Antibody designs against an HK97 gp10 family phage protein

The target is an HK97 gp10 family phage protein from Nitrososphaerota, possibly a single domain of it: MKGLDDELGPLLNKLEKKIKRRRLEKNKRKEMELVPEKGFSEICEKIILPVMVEYKKFLETKEESVLLNCAIEKSQQLVKGITFELKDSNPISNYRARRITFFPRDGRVHIFEEGTLGDAHPIEASYAKNEITEELVRKRLTGLIKEYVDKLLNSLK

The starting antibody Fv, with heavy (H:) and light (L:) chains each numbered sequentially, is: VH: QVQLLESGGKLVKPGGSLRLSCAASGFTFSNYDMIWIRQAPGKGLEWISYINGDGSETIYADSLMGRFTISRDNAKNSLYLQMNSLRTEDTAVYYCARESGSSSDRWITILLGLHWGQGTLVTVSS VL: DIVMTQSPLSLPVTPGEPASISCRSSQSLLVNNVFNAFEWYLQKPGQSPQLLIYLATYRDSGVPDRFSGSGSGTDFTLKISRVEAEDAGVYYCMQDLEFPYTFGGGTKVEIK

Computed backbone of the complex, before any changes:
């Protein structure tokens, strides 16, 4: 056993590290130009994330799947963006995921809403940091869900 | 409404094999990563294996030494653990559990904890 | 591997009195200054673990408000403001920042 570990252990460890790296890369998104800014992490922690968690927990009681993610700036430990993604529950068809991302740019908070299956009408808006309120986040998530439901209902006709 | 029901635990002799199953309901199974956790009698909790939603990635605790295989059948809403070359130290309650997402190179998934199954007891004894 | 150190190991409590459980991780669990990859579970006698607190401070649905989680980084605390008989069991902390996910050694809460 010691001889096998000496011979194969380093190779198996290298394989494990590659598998972990590949898993992390698999979740890459269509890249937006994301730069961290001061104060955005606090807005995420205190305003955006609590609302996103509430909506995720609610939607999962209705068997809808939600993925929450955030981007990392390794050198500064600052959030570049935070994403709420509705995933289609239909395992046979192409997913009609809907995604909304909050990210900082030029001292403002931008909101980018998109579909993942070639939706031709992405939405982008920007707000002052003090305009990012719980009410605004609720309005945007509710709008995302309504649009998603409306498209699903029309596709089942 | 999320439910996870493990089965297949029983008494097995050392060196034997056993396959555990976990039936899932109340959620879209293929959208969630799954794990196995075990608890030896009177001991703490040990994570042992992970599989992602489409089954393309698996990770195992080093302590398993390649003896266990995690798999899933998304058409049957089922998670499996194939256990080979069983040892007395593998005696434990085995839990399946659901994660709430997966991580990436640029994106850290925000995980909201685990939903646990009921557990199934595996006893490895002469 | 991230080591999770729980204290106390055993906590006898009189009904109606407060209880406090500590958990320390060997490295920071704070992600992007936004959230902590940290949970509390309760395992009642003969049952599987059940989620109490996720992201260090969020109560799971149906968990009574007498439970509260606090802390960030490496030091975390679970408080029960007034312990009830159904709160008996073993409490575990867990980190899900990286594999292997690791748990504290457990705190057995006993009602006297």
């Amino acid at each position: 056993m010691k001889g096998l570990d000496d011979e194969l252990g380093p190779l198996l460890n290298k394989l494990e590290k590659k598998i972990k790296r590949r898993r992390l890369e698999k979740n890459k998104r269509k890249e937006m130009e994301l730069v961290p800014e001061k104060g955005f992490s606090e807005i995420c922690e205190k305003i955006i994330l609590p609302v996103m968690v509430e909506y995720k927990k609610f939607l999962e009681t209705k068997e809808e799947s939600v993925l929450l993610n955030c981007a990392i700036e390794k050198s500064q430990q600052l959030v570049k963006g935070i994403t709420f993604e509705l995933k289609d529950s239909n395992p046979i068809s192409n997913y009609r995921a809907r995604r909304i991302t909050f990210f900082p740019r030029d001292g403002r908070v931008h909101i980018f809403e998109e579909g993942t299956l070639g939706d031709a009408h992405p939405i982008e808006a920007s707000y002052a940091k003090n305009e990012i309120t719980e009410e605004l986040v609720r309005k945007r998530l509710t709008g995302l869900i309504k649009e998603y439901v409306d498209k699903l209902l029309n596709s089942l006709k | 409404q999320v439910q996870l029901l493990e089965s297949g635990g029983k008494l097995v002799k050392p060196g034997g094999s056993l396959r555990l199953s976990c039936a899932a309901s109340g959620f879209t199974f293929s959208n969630y990563d799954m794990i196995w956790i075990r608890q030896a009698p009177g001991k703490g909790l040990e994570w042992i294996s992970y599989i992602n939603g489409d089954g393309s990635e698996t990770i195992y605790a080093d302590s398993l030494m390649g003896r266990f295989t995690i798999s899933r059948d998304n058409a049957k809403n089922s998670l499996y653990l194939q256990m080979n070359s069983l040892r007395t130290e593998d005696t434990a309650v085995y839990y399946c559990a659901r994660e709430s997402g997966s991580s990436s190179d640029r994106w850290i998934t925000i995980l909201l904890g685990l939903h646990w199954g009921q557990g199934t007891l595996v006893t490895v004894s002469s | 591997d991230i080591v999770m150190t729980q204290s106390p190991l055993s906590l006898p409590v009189t009904p109606g009195e407060p209880a406090s459980i500590s958990c320390r991780s060997s490295q920071s669990l704070l992600v992007n200054n936004v959230f902590n990859a940290f949970e509390w579970y309760l395992q009642k006698p003969g049952q599987s673990p059940q989620l109490l607190i996720y992201l260090a401070t969020y109560r799971d649905s149906g968990v009574p408000d007498r439970f509260s989680g606090s802390g960030s980084g490496t030091d975390f605390t679970l408080k029960i403001s007034r312990v009830e008989a159904e709160d008996a069991g073993v409490y575990y902390c867990m980190q899900d920042l990286e594999f292997p996910y690791t748990f504290g050694g457990g705190t057995k809460v006993e009602i006297k």

All structures and binding effects here are computed and would need confirming by experiment.

Design 1. For H:G101→F with L:Y58→N, the predicted change in binding is a large decrease. Originally, H:G101 in CDR-H3 grazes target L67, and L:Y58 in CDR-L2 rests against helical V53 (unprefixed residues are always the target's). The variant cannot be placed reliably. Added bulk or the lost ring could be responsible, and we keep the starting design.

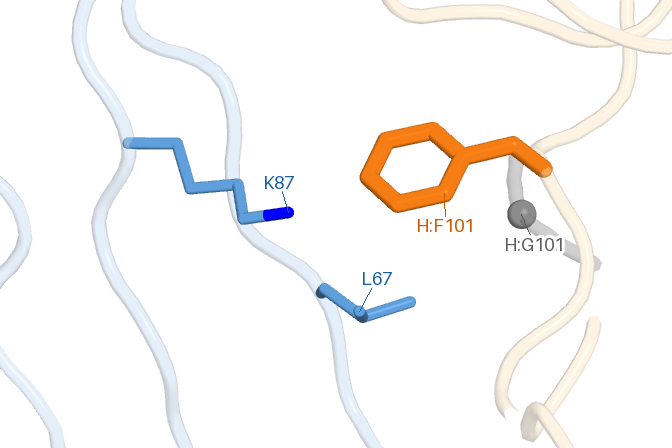
H:G101→F near target L67 and K87, with the old side chain gray, the new one orange and the target blue. The close-ups each come from a single predicted structure, whose polar contacts are dashed; the description keeps to bonds found in a majority of the models.

Design 2. Binding-wise, the variant with H:D105→Y and L:D60→Y is predicted to be severely impaired. H:D105 has no lasting target contact, but L:D60 forms a salt bridge with K57, which neutral tyrosine cannot replace. That is a plausible cost, though the new binding mode is too uncertain to check.

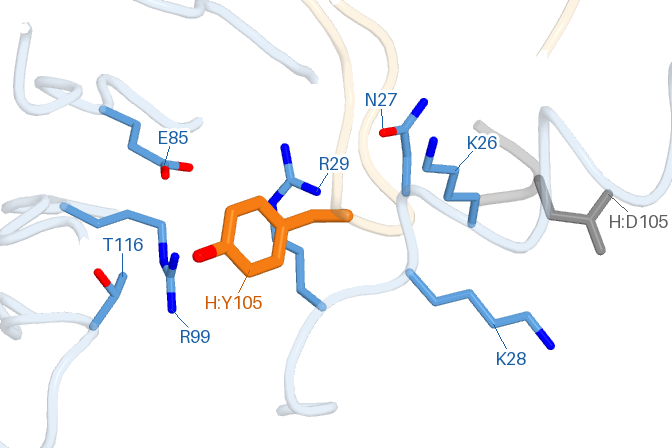
H:D105→Y overlaid on the earlier pose, near target K28, R29, E85 and R99.

Design 3. H:D105→E and H:I110→N may render the binder far less potent than the best design so far. The first substitution merely lengthens an acid with no stable contact. The second puts a polar amide where isoleucine nestles among L49, L68, N69, C70 and I82, its backbone hydrogen-bonded to that of L68. No dependable pose emerges, but this largely greasy patch makes H:I110→N our likelier suspect.

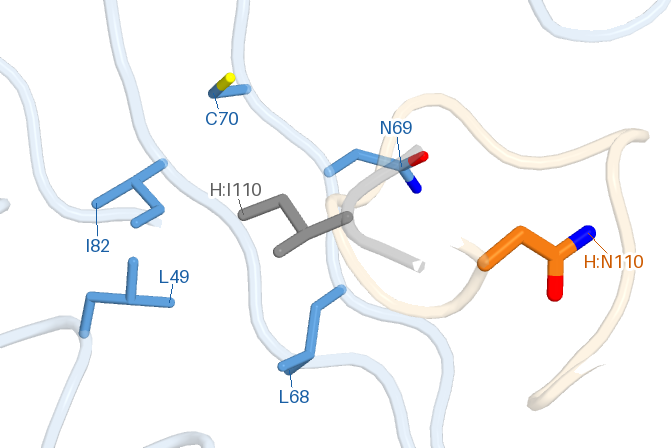
H:I110→N overlaid on the earlier pose, with target L49, L68, N69, C70 and I82.

Design 4. If the binder takes on H:Y32→T, its engagement with the target will likely be impaired. This CDR-H1 tyrosine hydrogen-bonds to E60 and leans against S65. Threonine holds neither contact, and L:F35 also loses touch with C70. Both side chains carry a hydroxyl, so we infer that tyrosine's reach and ring matter.

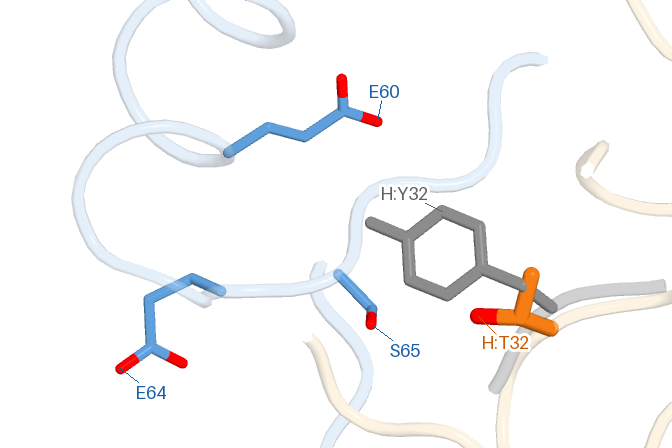
H:Y32→T beside target E60, E64 and S65.

Design 5. Swap in H:T28→S and L:V34→N, and the binder is predicted to end up much weaker. At H:28, a contact with S89 fades to a graze. In CDR-L1, valine lies against S41, C44 and V79; asparagine gives up the last two and hydrogen-bonds to E45 and the S41 backbone. L:F35 gains E45, but L:N32 loses its bond to S41 and L:Y58 leaves V53. Apparently the new polar bonds do not repay the lost packing.

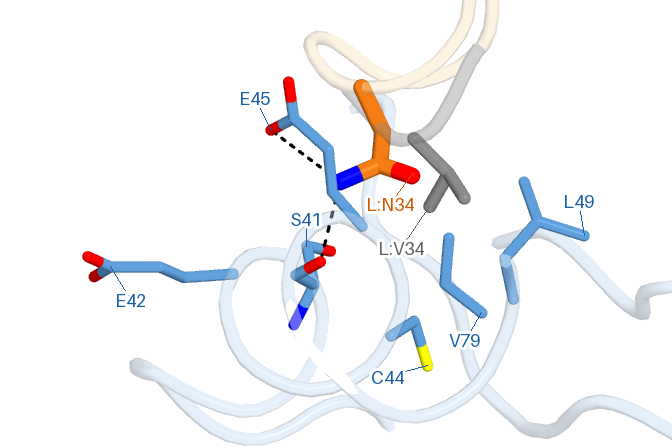
L:V34→N among target S41, C44, E45 and V79.

Design 6. Should H:L111→N be made, recognition of the target is expected to improve. Neither side chain at this CDR-H3 position holds a target contact, although nearby H:W107 now reaches I82. The effect may be indirect, through the loop's shape; the contacts do not settle it. We carry this substitution forward.

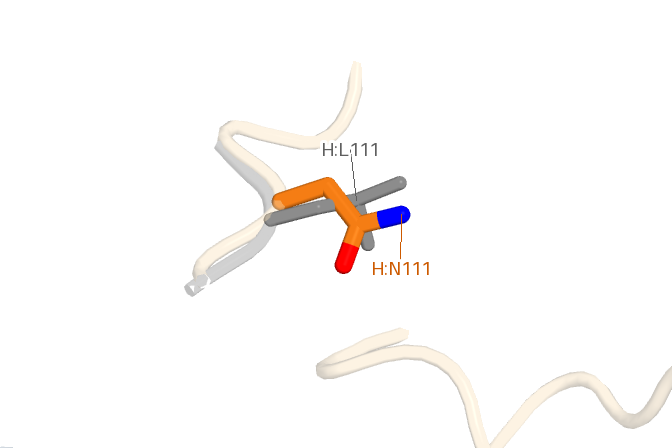
H:L111→N, with no target residue close enough to draw.

Design 7. For H:I110→R with L:Y58→P, the computed change in binding is a steep decrease. Arginine brings a charge to the hydrophobic patch around L49, L68 and I82. Proline removes the aromatic ring lying against P50 and V53 and constrains the backbone. Either could hurt, and the model finds no trustworthy placement.

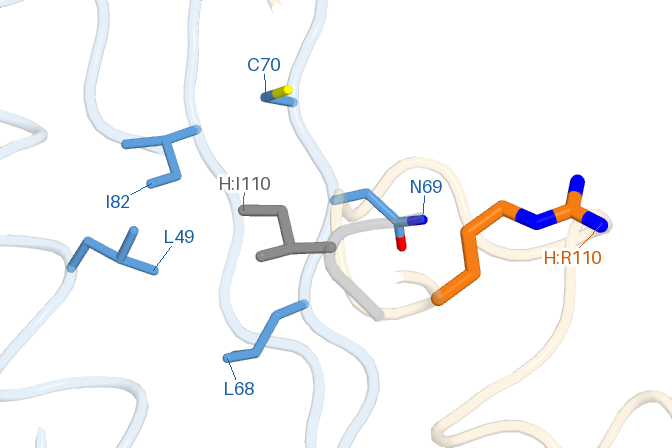
H:I110→R overlaid on the earlier pose, with target L49, L68, N69, C70 and I82.

Design 8. In predicted binding, the H:D33→N variant is essentially unchanged. Neither the acid nor the amide of this CDR-H1 residue engages the target consistently, so its charge seems dispensable. H:S100 loses a backbone hydrogen bond to K56 at little apparent cost. We stay with design 6.

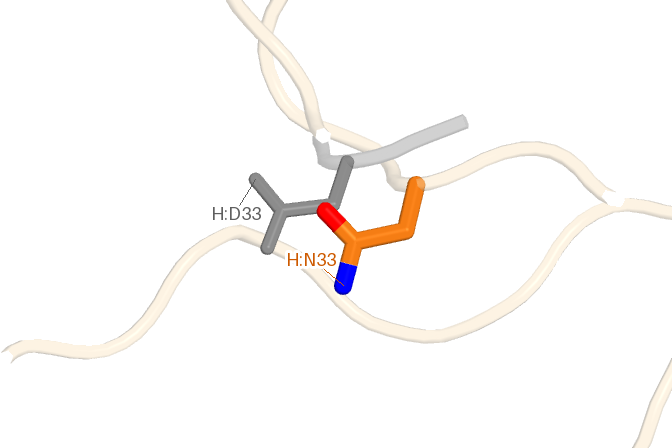
H:D33→N, with no target residue within drawing range.

Design 9. L:N32→G and L:F35→L may make the binder more potent than the best design so far. L:N32 touches I72, Q77 and L78 and hydrogen-bonds to S41 and the L78 backbone; glycine only skims that surface. At L:35, leucine meets L49 where phenylalanine met C70. Around them, L:V31 gains I72, L:N33 bonds backbone to backbone with Q77, and L:V34 trades C44 and V79 for E45, while H:L112 loses K57. Glycine may let CDR-L1 settle differently, but we cannot separate the two substitutions. Both go forward.

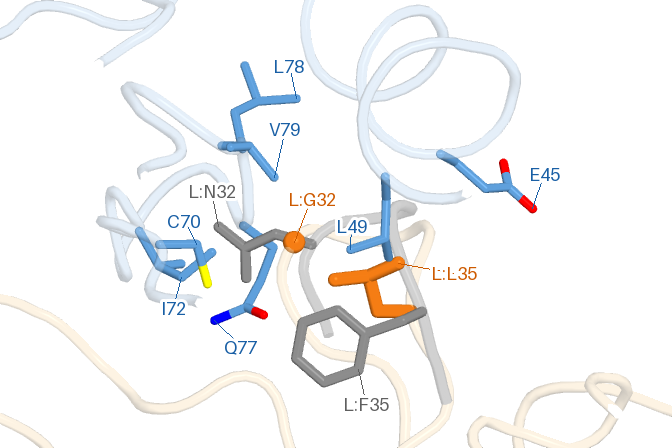
L:N32→G and L:F35→L, with target L49, C70, I72, Q77 and L78.

Design 10. If the binder takes on H:N31→D and H:L112→Y, its engagement will likely be badly impaired. H:N31 hydrogen-bonds to S65 and touches K87, while H:L112 in CDR-H3 fits against V53 and K56 on the helix. A new charge or a bulkier ring could upset these fits, but the resulting pose is too uncertain to say.

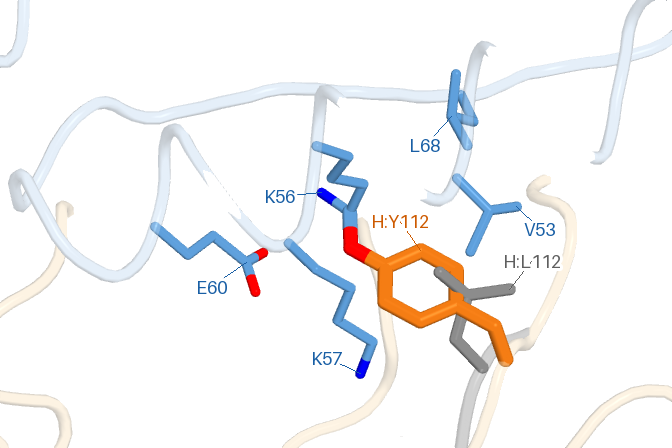
H:L112→Y near target V53, K56, K57, E60 and L68.

Design 11. Swap in H:R106→N and H:L112→E, and we expect a far weaker binder. At H:106, a salt bridge with E31 becomes a hydrogen bond. At H:112, glutamate forms a salt bridge with K56 but abandons V53. Even with H:T109 bonding to N69, the new charge pair does not rescue the design, perhaps because V53 needs a nonpolar partner.

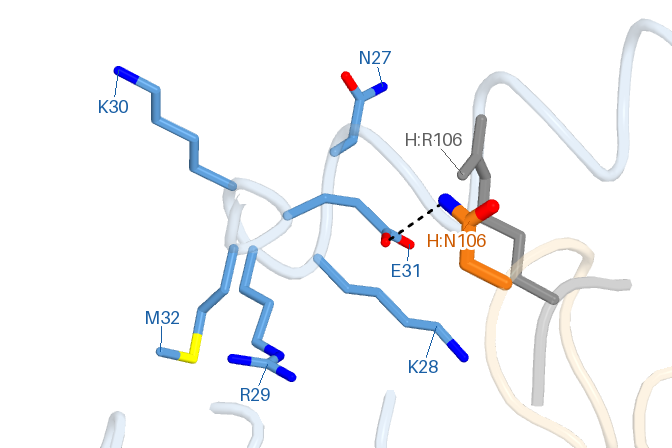
H:R106→N beside the target stretch from N27 to M32, including E31.

Design 12. Should H:I108→Y and L:L35→F be made, recognition is predicted to improve. Like isoleucine, tyrosine at H:108 pairs its backbone with that of C70 and lies against I72. The restored L:F35 spans both L49 and C70, where leucine reached only L49. H:T109 bonds to N69, L:G32 bonds to S41 and L:V34 regains C44, although L:N33 lets go of Q77. Fuller coverage around C70 may explain the gain, and we keep both substitutions.

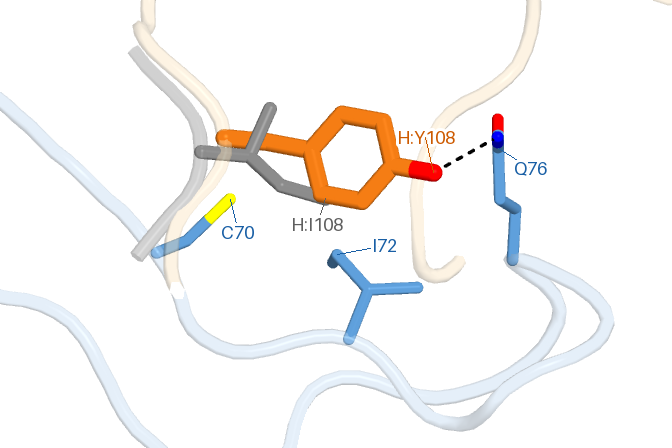
H:I108→Y with target C70, I72 and Q76.

Design 13. For H:I110→L with L:L55→V, the modelled change in binding is a large decrease. Leucine at H:110 keeps L49, L68 and the backbone bond but loses N69, C70 and I82. In CDR-L2, valine gives up only faint contacts with L49 and V53, and elsewhere L:N33 regains a bond to Q77. This suggests that isoleucine's branching matters as well as its hydrophobicity, though L:55 may contribute.

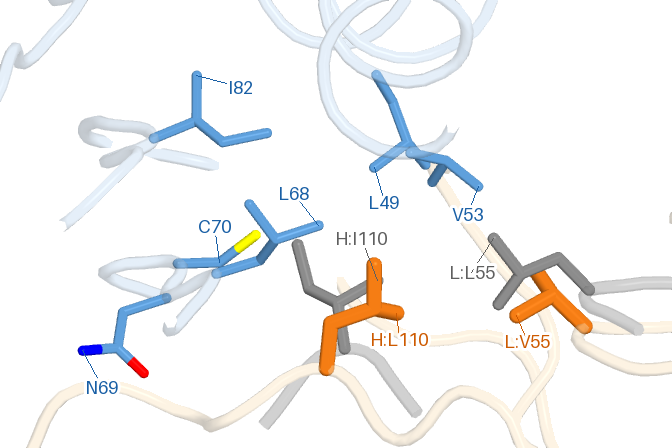
H:I110→L and L:L55→V, with target L49, V53, L68, N69, C70 and I82.

Design 14. As for binding, the variant with H:R106→N and H:Y108→T is computed to be about the same. Arginine now only brushes E31 and A71, and asparagine hydrogen-bonds to E31. Threonine touches C70 instead of I72 but preserves the backbone bond, which may be what counts at H:108. Seeing H:R106→N tolerated here also points toward H:L112→E as the problem in design 11. We keep design 12.

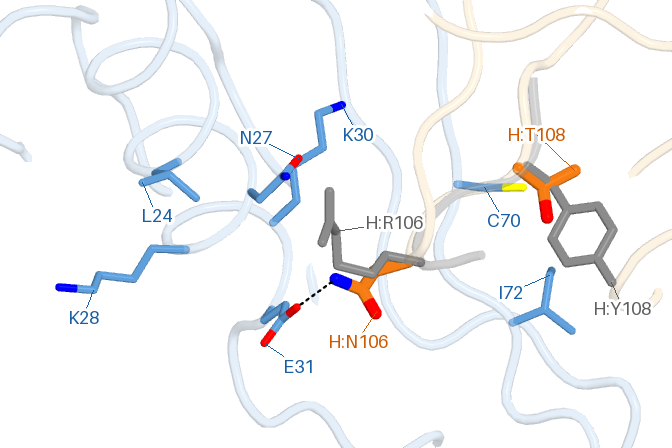
H:Y108→T and H:R106→N, with target residues including E31, C70 and I72.

Design 15. H:L112→I and L:G32→N may leave the binder less potent than the best design so far. Isoleucine retains K56 and K57 but loses V53. Asparagine keeps the S41 bond, adds contacts with I72 and Q77 through V79, and bonds to the L78 backbone, while L:V31 loses I72. The extra contacts bring no net benefit, consistent with a preference for leucine at H:112, glycine at L:32, or both.

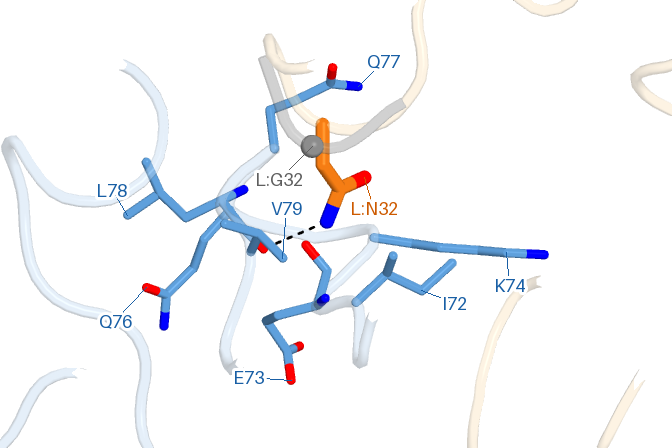
L:G32→N near target I72, Q77, L78 and V79.

The best overall is design 12, which differs from the start by H:L111→N, H:I108→Y and L:N32→G. It is predicted to bind far better, with a confidently modelled interface: VH: QVQLLESGGKLVKPGGSLRLSCAASGFTFSNYDMIWIRQAPGKGLEWISYINGDGSETIYADSLMGRFTISRDNAKNSLYLQMNSLRTEDTAVYYCARESGSSSDRWYTINLGLHWGQGTLVTVSS VL: DIVMTQSPLSLPVTPGEPASISCRSSQSLLVGNVFNAFEWYLQKPGQSPQLLIYLATYRDSGVPDRFSGSGSGTDFTLKISRVEAEDAGVYYCMQDLEFPYTFGGGTKVEIK

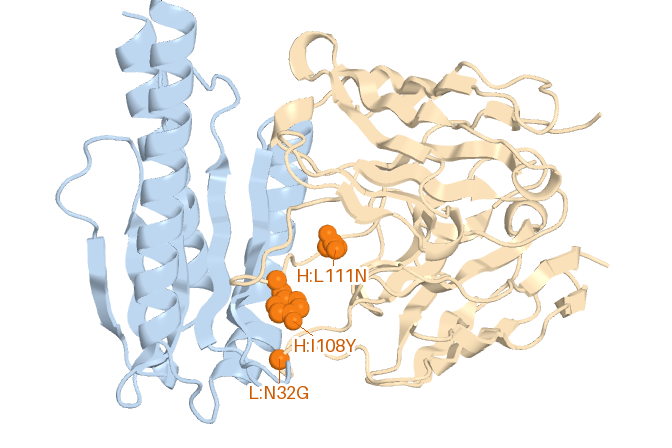
The final complex, with the target pale blue, the binder pale orange and the changed side chains as orange spheres.

So what does this target want? The predictions favor a CDR-H3 that follows the L68–I72 strand, with backbone bonds from H:108 and H:110, H:T109 bonding to N69 and H:W107 lying across the strand surface. H:108 appears to accept varied side chains, whereas the hydrophobic patch favors isoleucine at H:110. Along the helix, the predictions favor leucine at H:112 and tyrosine at L:58 against V53, with L:D60 pairing with K57, and H:R98 and the long-reaching H:Y32 meeting E60. In CDR-L1 they favor glycine at L:32, valine at L:34 and phenylalanine at L:35, and just off the interface, asparagine at H:111.

They disfavor shortening H:Y32, reshaping H:I110 or H:L112, and trading nonpolar packing for hydrogen bonds or salt bridges. Apart from those at H:32 and H:111, these side-chain preferences come from paired substitutions or from contacts alone, so we hold them more loosely.